# A nanobody against a helical surface of methylmalonyl-CoA mutase

A tryptophan stands at the start of a helix on bacterial methylmalonyl-CoA mutase, offering a binder both a broad aromatic ring and accessible backbone. Loops lie to one side of it, while the other side leads to a helical surface of mixed nonpolar and charged residues.

Target sequence: MEKTRVFIGLLGTDQHELGAVAVSRILRDAGFEVVYGGRFNIPEGIVKTAVEEDVDVIGLSCHSWEYLHYAPRLLELLKERNLKIPVMVGGSVITPGDTRDLRSMGVAAAFGPSATPEEIVGAIHRIAKKARSHKD

Starting nanobody: QVQLQESGGGSVQAGGSLRLSCVASGSTSSILTTDWYRQAPGKQRELVAGITSLGTTYYGDFVKGRFTISRDNAKNTVYLQMDSLKPEDTAVYYCAARVPVDSRYPSRYWGHGTQVTVSS

Predicted starting complex, target first:
Amino acid sequence: MEKTRVFIGLLGTDQHELGAVAVSRILRDAGFEVVYGGRFNIPEGIVKTAVEEDVDVIGLSCHSWEYLHYAPRLLELLKERNLKIPVMVGGSVITPGDTRDLRSMGVAAAFGPSATPEEIVGAIHRIAKKARSHKD
Amino acid sequence: QVQLQESGGGSVQAGGSLRLSCVASGSTSSILTTDWYRQAPGKQRELVAGITSLGTTYYGDFVKGRFTISRDNAKNTVYLQMDSLKPEDTAVYYCAARVPVDSRYPSRYWGHGTQVTVSS
């Protein structure tokens, strides 16, 4: 049975990797396959990687205002290409109001700085489970 | 600083249309996004639509193709065309702009709001 693949990466010039690395380790320990994109991801590159690696879930680690441009662009590109890959957004700059807005825009889950690693992993597990069940 | 002024609200029958305008003034060249929010009595303010300085648009899930956001840069104006209006669209509609303060945290500026009332 194929492992669920999760992309984890930071957008644009965002260099605050520590949380993304920690989440990636926890997901691997939970049995997910992680495609770690690191820093300097742009939406076009993320979509290319997600298709080439057969990614089930895209996770964005957001620690600067750049997500305001890149997260909507990523959702736009996925829609244009008819890709039904769920996107999760988290990071230190995400306020509670932002989490509601992001979810309303079509992000599958959104997390601010108060979210625990366990809460984030649990949400990714649930969403990845749904994504795999629709592929079968 | 950025100042925002909404206009175009009013009363309309279900199925009707309205176009809202948001005129920005002040330091408008640094705006990252311009968004429309709405708030009905007793509810939290919710995202209706947004447009980035790069032209990408996004919509709240309840919009379902009924509204269109657009921008006229020459007039520093963002429009929300609202079609197929329903009574549940009744709310005060606010324009908001996000402007970078540093590498992490944009400031958010709000207009005063414009009332939209949709009767059955």

Residues are numbered sequentially along each chain, not by an antibody scheme. All structures and outcomes here are computed predictions, untested by experiment.

The tryptophan is target Trp65. In the starting complex, the nanobody meets it with CDR1 and CDR3, two of its binding loops, while CDR2 covers target His69, Pro72 and Glu76. The framework rests against target Asp101, Ser104 and Met105, and CDR3 arginines pair with target Asp98. Each trial mutates the best design so far, called the template, and is compared with it.

## CDR2 and CDR3 on the target helices

Trial 1 makes Tyr58→Leu/Arg98→Gln, and predicted affinity is much lower. In the template, binder Tyr58 lies against target Pro72 and Met105, while binder Arg98 leans on target Leu68 and forms a salt bridge with target Asp98. The variant has no reliably modelled pose. Leucine offers less surface and glutamine no charge, so either mutation could be responsible.

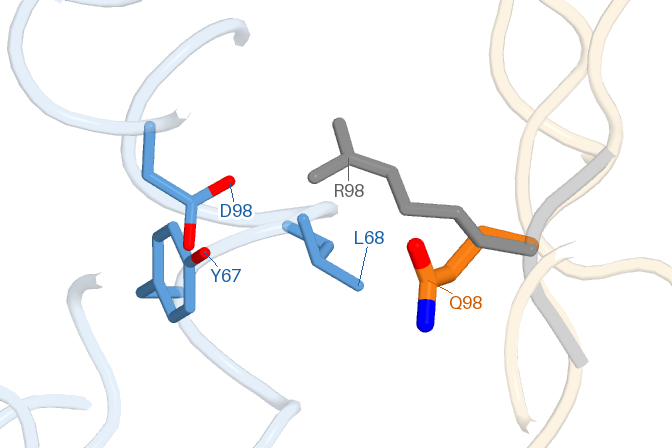
Arg98→Gln overlaid on the template's pose, with the old side chain gray, the new one orange, and target Tyr67, Leu68 and Asp98 blue. Here and below, any dashes link polar atoms that lie close in one sampled model; the text goes by what most predictions agree on, which may be fewer bonds.

With Thr56→Asn/Pro106→Tyr in trial 2, predicted affinity is higher. Binder residue 56 exchanges packing against target Pro72 and Glu76 for contact with Arg73 and a hydrogen bond to Glu76. Binder Tyr106 keeps the proline's contact with target Leu68, gives up Trp65 and hydrogen-bonds to Asp98.

Elsewhere, binder Arg104 gains hydrogen bonds to target Ser92 and the His63 backbone, and the backbone of binder Asp102 bonds to target Trp65. Binder Leu32 loses its backbone bond to target His69. The added polar contacts may explain the gain, though neither mutation can be credited alone. Both are carried forward.

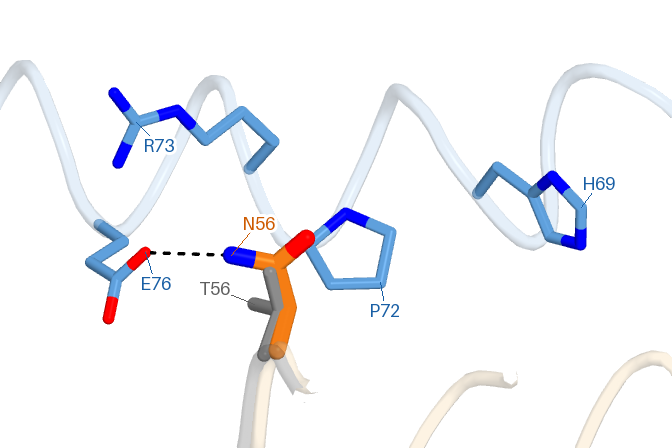
Thr56→Asn beside target His69, Pro72, Arg73 and Glu76.

## Around target Trp65 and Leu68

Leu32→Asp/Tyr105→His, in trial 3, gives far lower predicted affinity. Binder Leu32 in CDR1 had covered target Trp65 and His69, and binder Tyr105 in CDR3 had rested on target Val93. The variant cannot be placed with confidence. Burying a carboxylate against tryptophan is probably costly, but the smaller, more polar ring at 105 may also contribute.

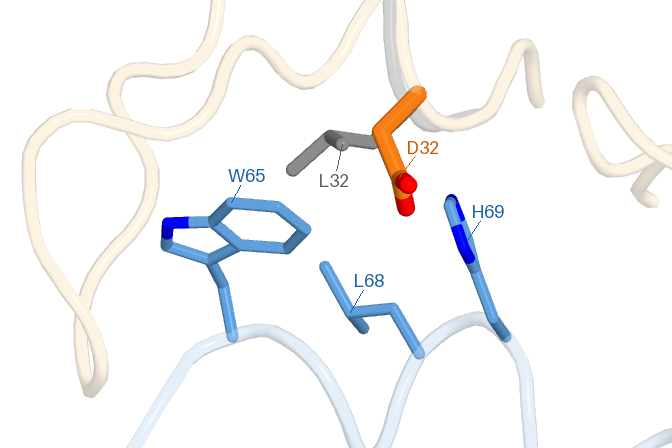
Leu32→Asp overlaid on the template's pose, near target Trp65, Leu68 and His69.

Trial 4 tests Tyr106→Ser alone, and predicted affinity is higher. The tyrosine's packing against target Leu68 and its hydrogen bond to target Asp98 disappear, and serine only grazes Trp65 and Leu68. Binder Leu32, however, recovers its backbone bond to target His69. A small residue here may let the neighbouring loops settle better, which would outweigh the ring's own contacts. Ser106 joins the template.

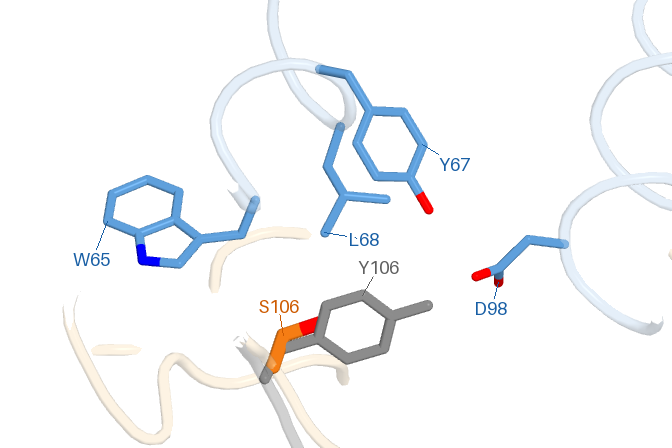
Tyr106→Ser with target Trp65, Tyr67, Leu68 and Asp98.

For Arg98→Ala/Ser106→Leu in trial 5, predicted affinity is much lower. No dependable pose emerges. Alanine cannot reproduce the arginine's salt bridge to target Asp98 or its reach across Leu68, and leucine adds bulk where serine scarcely met the target. Lost charge pairing and crowding are both plausible causes.

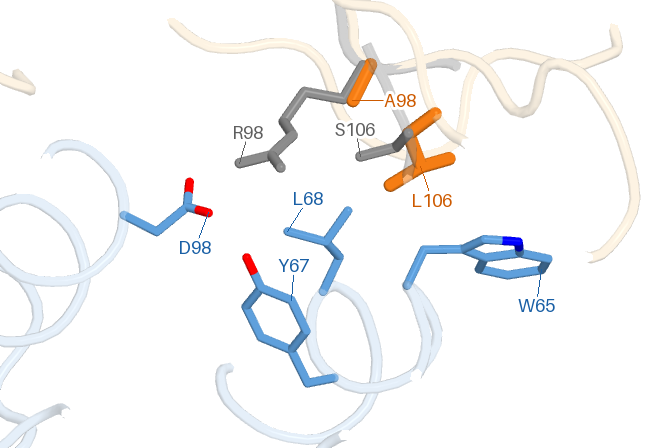
Arg98→Ala/Ser106→Leu overlaid on the template's pose, with target Trp65, Tyr67, Leu68 and Asp98.

## The middle of CDR3

Trial 6 introduces Arg104→Glu, and predicted affinity is far lower. Binder Arg104 had hydrogen-bonded to target Ser92 and the His63 backbone, while pairing its own backbone with that of target Trp65. The variant has no trustworthy placement. Glutamate is shorter, oppositely charged and unable to donate side-chain hydrogen bonds, which suggests that these target loops favor a long donor.

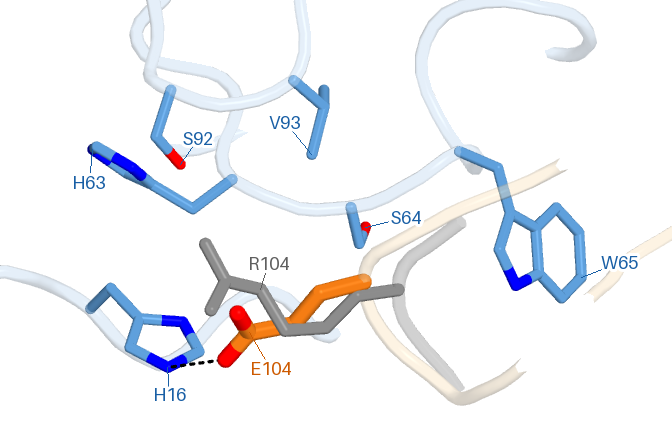
Arg104→Glu among target His16, His63, Trp65 and Ser92.

In trial 7, Asp102→Leu leaves predicted affinity much lower. Binder Asp102 had bonded to target Trp65 through its backbone, which leucine could also do, yet the complex is no longer modelled with confidence. The direct contacts do not explain this. Aspartate may help shape the loop, or simply suit a position facing water.

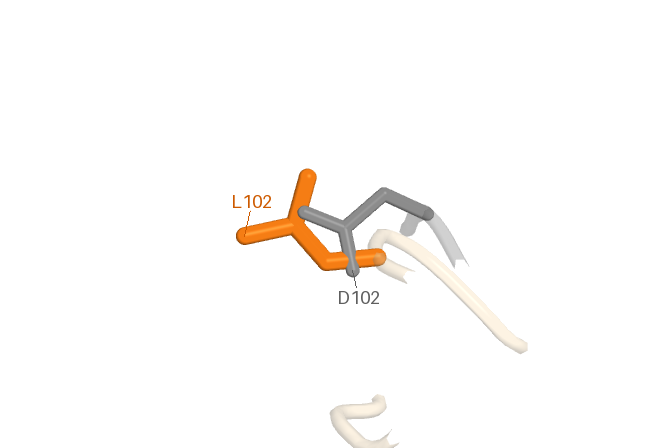
Asp102→Leu overlaid on the template's pose, with no target residue near enough to draw.

Trial 8 pairs Thr33→Ser/Ser103→Ala, and predicted affinity is far lower. Binder residue 33 in CDR1 loses its faint touch on target Leu68, while alanine at 103 brushes target Ser64 and Trp65 much as serine did. Binder Leu32 gains contact with target Leu68, and framework Asp61 loses a backbone hydrogen bond to target Ser104. These modest shifts do not readily account for so large a drop.

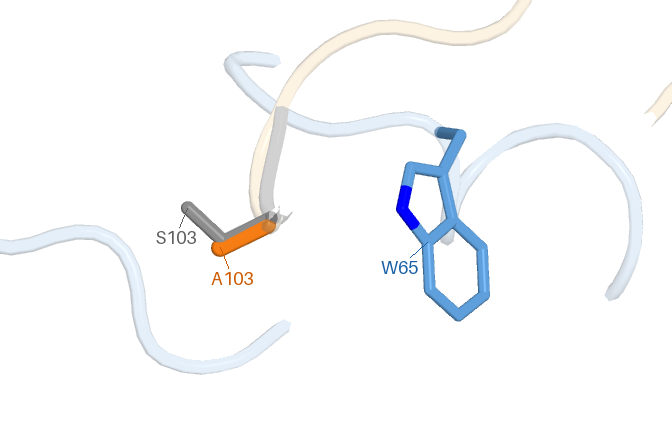
Ser103→Ala next to target Trp65.

## Along the helix from target His69 to Glu76

Ser53→Met/Arg98→Tyr yields much lower predicted affinity in trial 9. Binder Ser53 had hydrogen-bonded to target His69, and methionine lacks its hydroxyl. Tyrosine at 98 might still cover target Leu68, but cannot form a salt bridge with Asp98. The pose is uncertain, and either loss could matter.

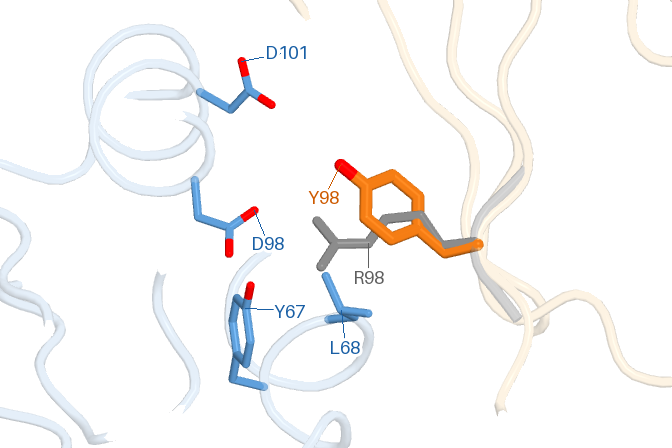
Arg98→Tyr overlaid on the template's pose, with target Tyr67, Leu68, Asp98 and Asp101.

Trial 10 combines Tyr58→Lys/Ser103→Asp, with far lower predicted affinity. Lysine still lies against target Pro72 and Met105, and aspartate, like serine, only skims Ser64 and Trp65. The changes appear elsewhere: binder Ser53 and the Leu32 backbone lose their hydrogen bonds to target His69, although Leu32 now packs against it. Binder Asp61 also loses a backbone bond to target Ser104. One or both new charges may shift how the nanobody sits.

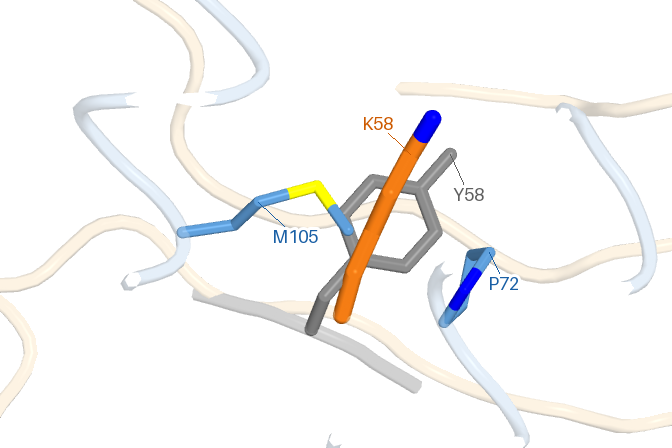
Tyr58→Lys with target Pro72 and Met105.

After Asn56→Gln/Asp102→Phe in trial 11, predicted affinity is much lower. Binder Asn56 had touched target Arg73 and bonded to Glu76, and the Asp102 backbone had bonded to target Trp65. No convincing pose remains. The longer amide may fit poorly, but a hydrophobic residue at 102 could be enough, as it is in trial 7.

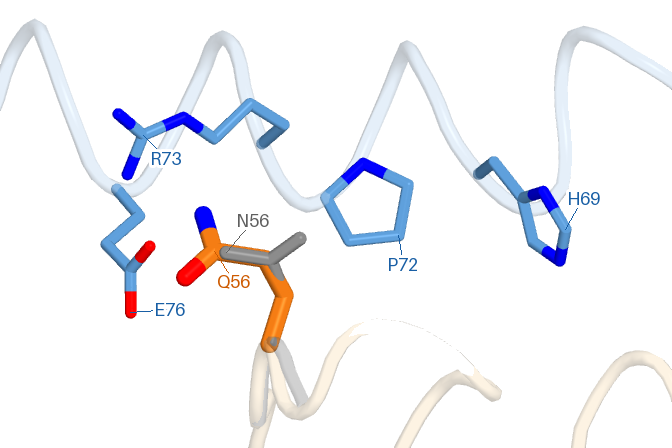
Asn56→Gln overlaid on the template's pose, beside target Pro72, Arg73 and Glu76.

Trial 12 makes Leu32→Val/Asn56→Thr, and predicted affinity is higher. Where leucine had packed against target Trp65 and bonded to His69 through its backbone, valine nestles against Trp65, Leu68 and His69. Its binder neighbour Thr33 also settles onto Leu68. The restored Thr56 trades target Arg73 for packing against Pro72 and Glu76, and keeps the Glu76 hydrogen bond. Compact, branched side chains seem to fit this helix closely, although their separate effects are unknown. Both enter the template.

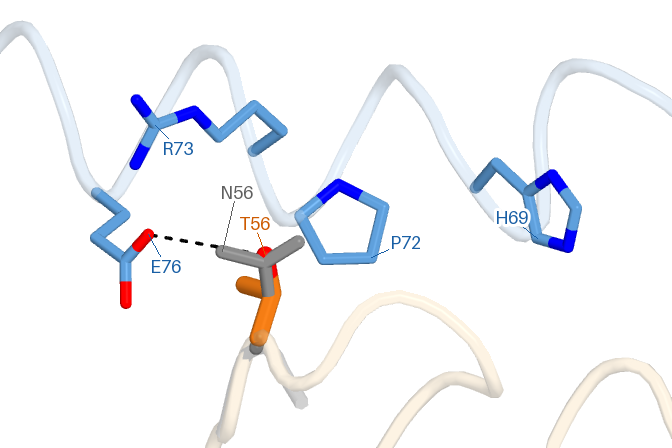
Asn56→Thr beside target His69, Pro72, Arg73 and Glu76.

With Thr52→Glu/Tyr105→Phe, trial 13 has far lower predicted affinity. Binder Thr52 had sat against target His69 and Pro72, and binder Tyr105 against target Val93. The variant's placement is unreliable. Phenylalanine preserves the ring, so a long, charged residue at 52 is the more obvious suspect, but the missing tyrosine hydroxyl cannot be excluded.

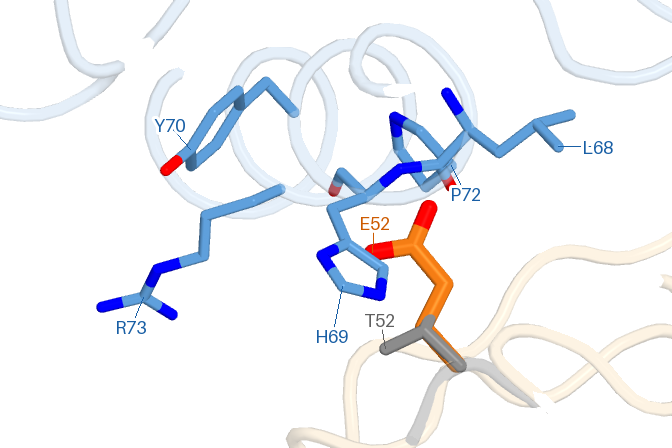
Thr52→Glu overlaid on the template's pose, near target Leu68, His69, Pro72 and Arg73.

## The flanks of the site

In trial 14, Thr57→Val/Arg98→Tyr makes predicted affinity much lower. Binder Thr57 had only brushed target Glu76, whereas binder Arg98 had engaged target Leu68 and Asp98. As with the earlier replacements of this arginine, no secure pose is found. The pattern points to the salt bridge, although each replacement comes with a second mutation.

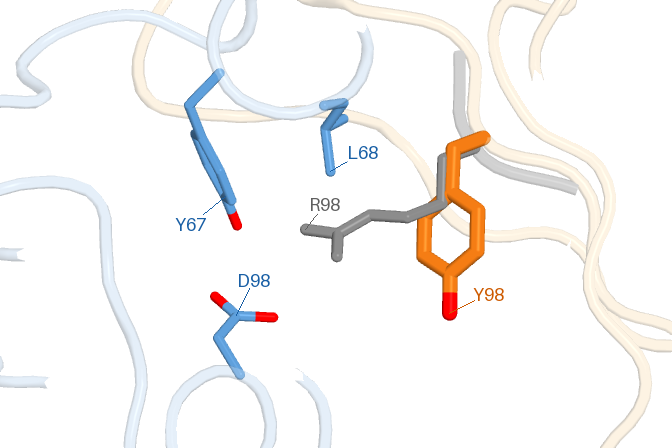
Arg98→Tyr overlaid on the template's pose, with target Tyr67, Leu68 and Asp98.

Trial 15 tests Thr56→Phe/Tyr105→Asp, and predicted affinity is lower. Phenylalanine leans on target Arg73, giving up threonine's contacts with Pro72 and Glu76, including the hydrogen bond. Aspartate only grazes target Trp65 and Val93, where tyrosine had packed against the valine. Binder Thr52 loses contact with target His69, and binder Arg104 swaps its bond to the target His63 backbone for one to His16. Poorer packing on either flank could explain the decline.

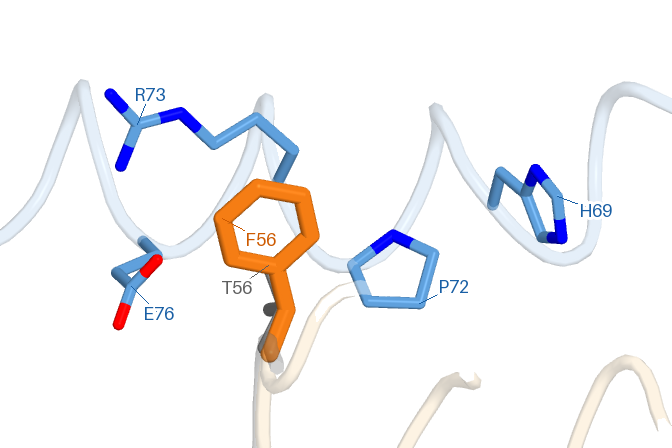
Thr56→Phe beside target His69, Pro72, Arg73 and Glu76.

Thr57→Trp/Arg104→Tyr, in trial 16, gives far lower predicted affinity. The variant cannot be confidently positioned. Tryptophan adds bulk where threonine hardly reached target Glu76, and tyrosine is unlikely to bridge target Ser92 and the His63 backbone as arginine did. The result agrees with trial 6 without isolating position 104.

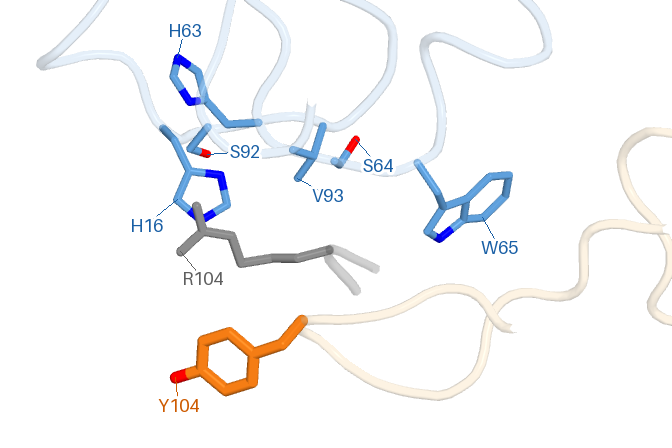
Arg104→Tyr overlaid on the template's pose, among target His16, His63, Trp65 and Ser92.

Trial 17 introduces Val32→Trp/Thr56→Val, and predicted affinity is much lower. Tryptophan keeps contact with target Trp65 and His69 but loses Leu68. Valine at 56 touches target Pro72, Arg73 and Glu76 but has no hydroxyl to bond with the glutamate. Farther away, binder Arg104 loses its bonds to the target His63 and Trp65 backbones, with binder Ser103 pairing with Trp65 instead, and binder Asp61 loses a bond to target Ser104. Bulk at 32 may displace CDR3, and the missing hydroxyl may add to the cost.

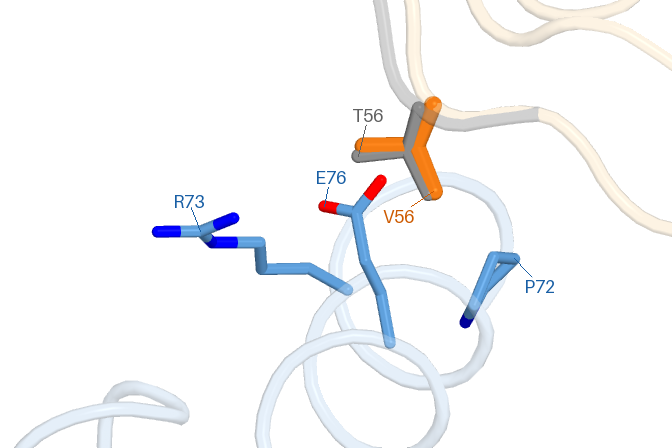
Thr56→Val with target Pro72, Arg73 and Glu76.

## The whole interface

The best design is the template from trial 12, whose predicted affinity is far higher than that of the starting nanobody. Because position 56 returns to threonine, its only net mutations are Leu32→Val/Pro106→Ser.

Final sequence: QVQLQESGGGSVQAGGSLRLSCVASGSTSSIVTTDWYRQAPGKQRELVAGITSLGTTYYGDFVKGRFTISRDNAKNTVYLQMDSLKPEDTAVYYCAARVPVDSRYSSRYWGHGTQVTVSS

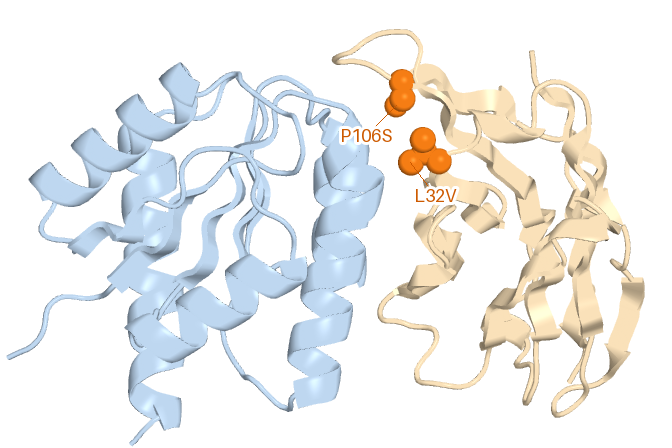
The final complex, with the target pale blue, the binder pale orange and the side chains that differ from the start as orange spheres.

The predictions favor compact side chains along the target's Trp65 helix. Binder Val32 spans target Trp65, Leu68 and His69, binder Thr52, Ser53 and Leu54 gather around His69, and binder Thr56 combines packing with a hydrogen bond to target Glu76. At binder position 106, serine is preferred to tyrosine despite touching the target less. Larger residues cover the outlying nonpolar patches, with binder Tyr58 on target Pro72 and Met105, and binder Tyr105 on target Val93. Framework Tyr37, Leu47 and Asp61 meet the helix bearing target Asp101, although no trial varies them.

In CDR3, the predictions favor Arg104 as a long hydrogen-bond donor to the target loops and Asp102 over a hydrophobic residue, both supported by single mutations. They also favor positive charge facing target Asp98, supplied by binder Arg98 and the untested Arg108, which pairs with target Asp101 as well. On the less certain evidence of paired mutations, the changes to avoid are loss of the charge at binder position 98, acidic residues at 32, 52 or 105, lysine at 58, and large rings at 32 or 56.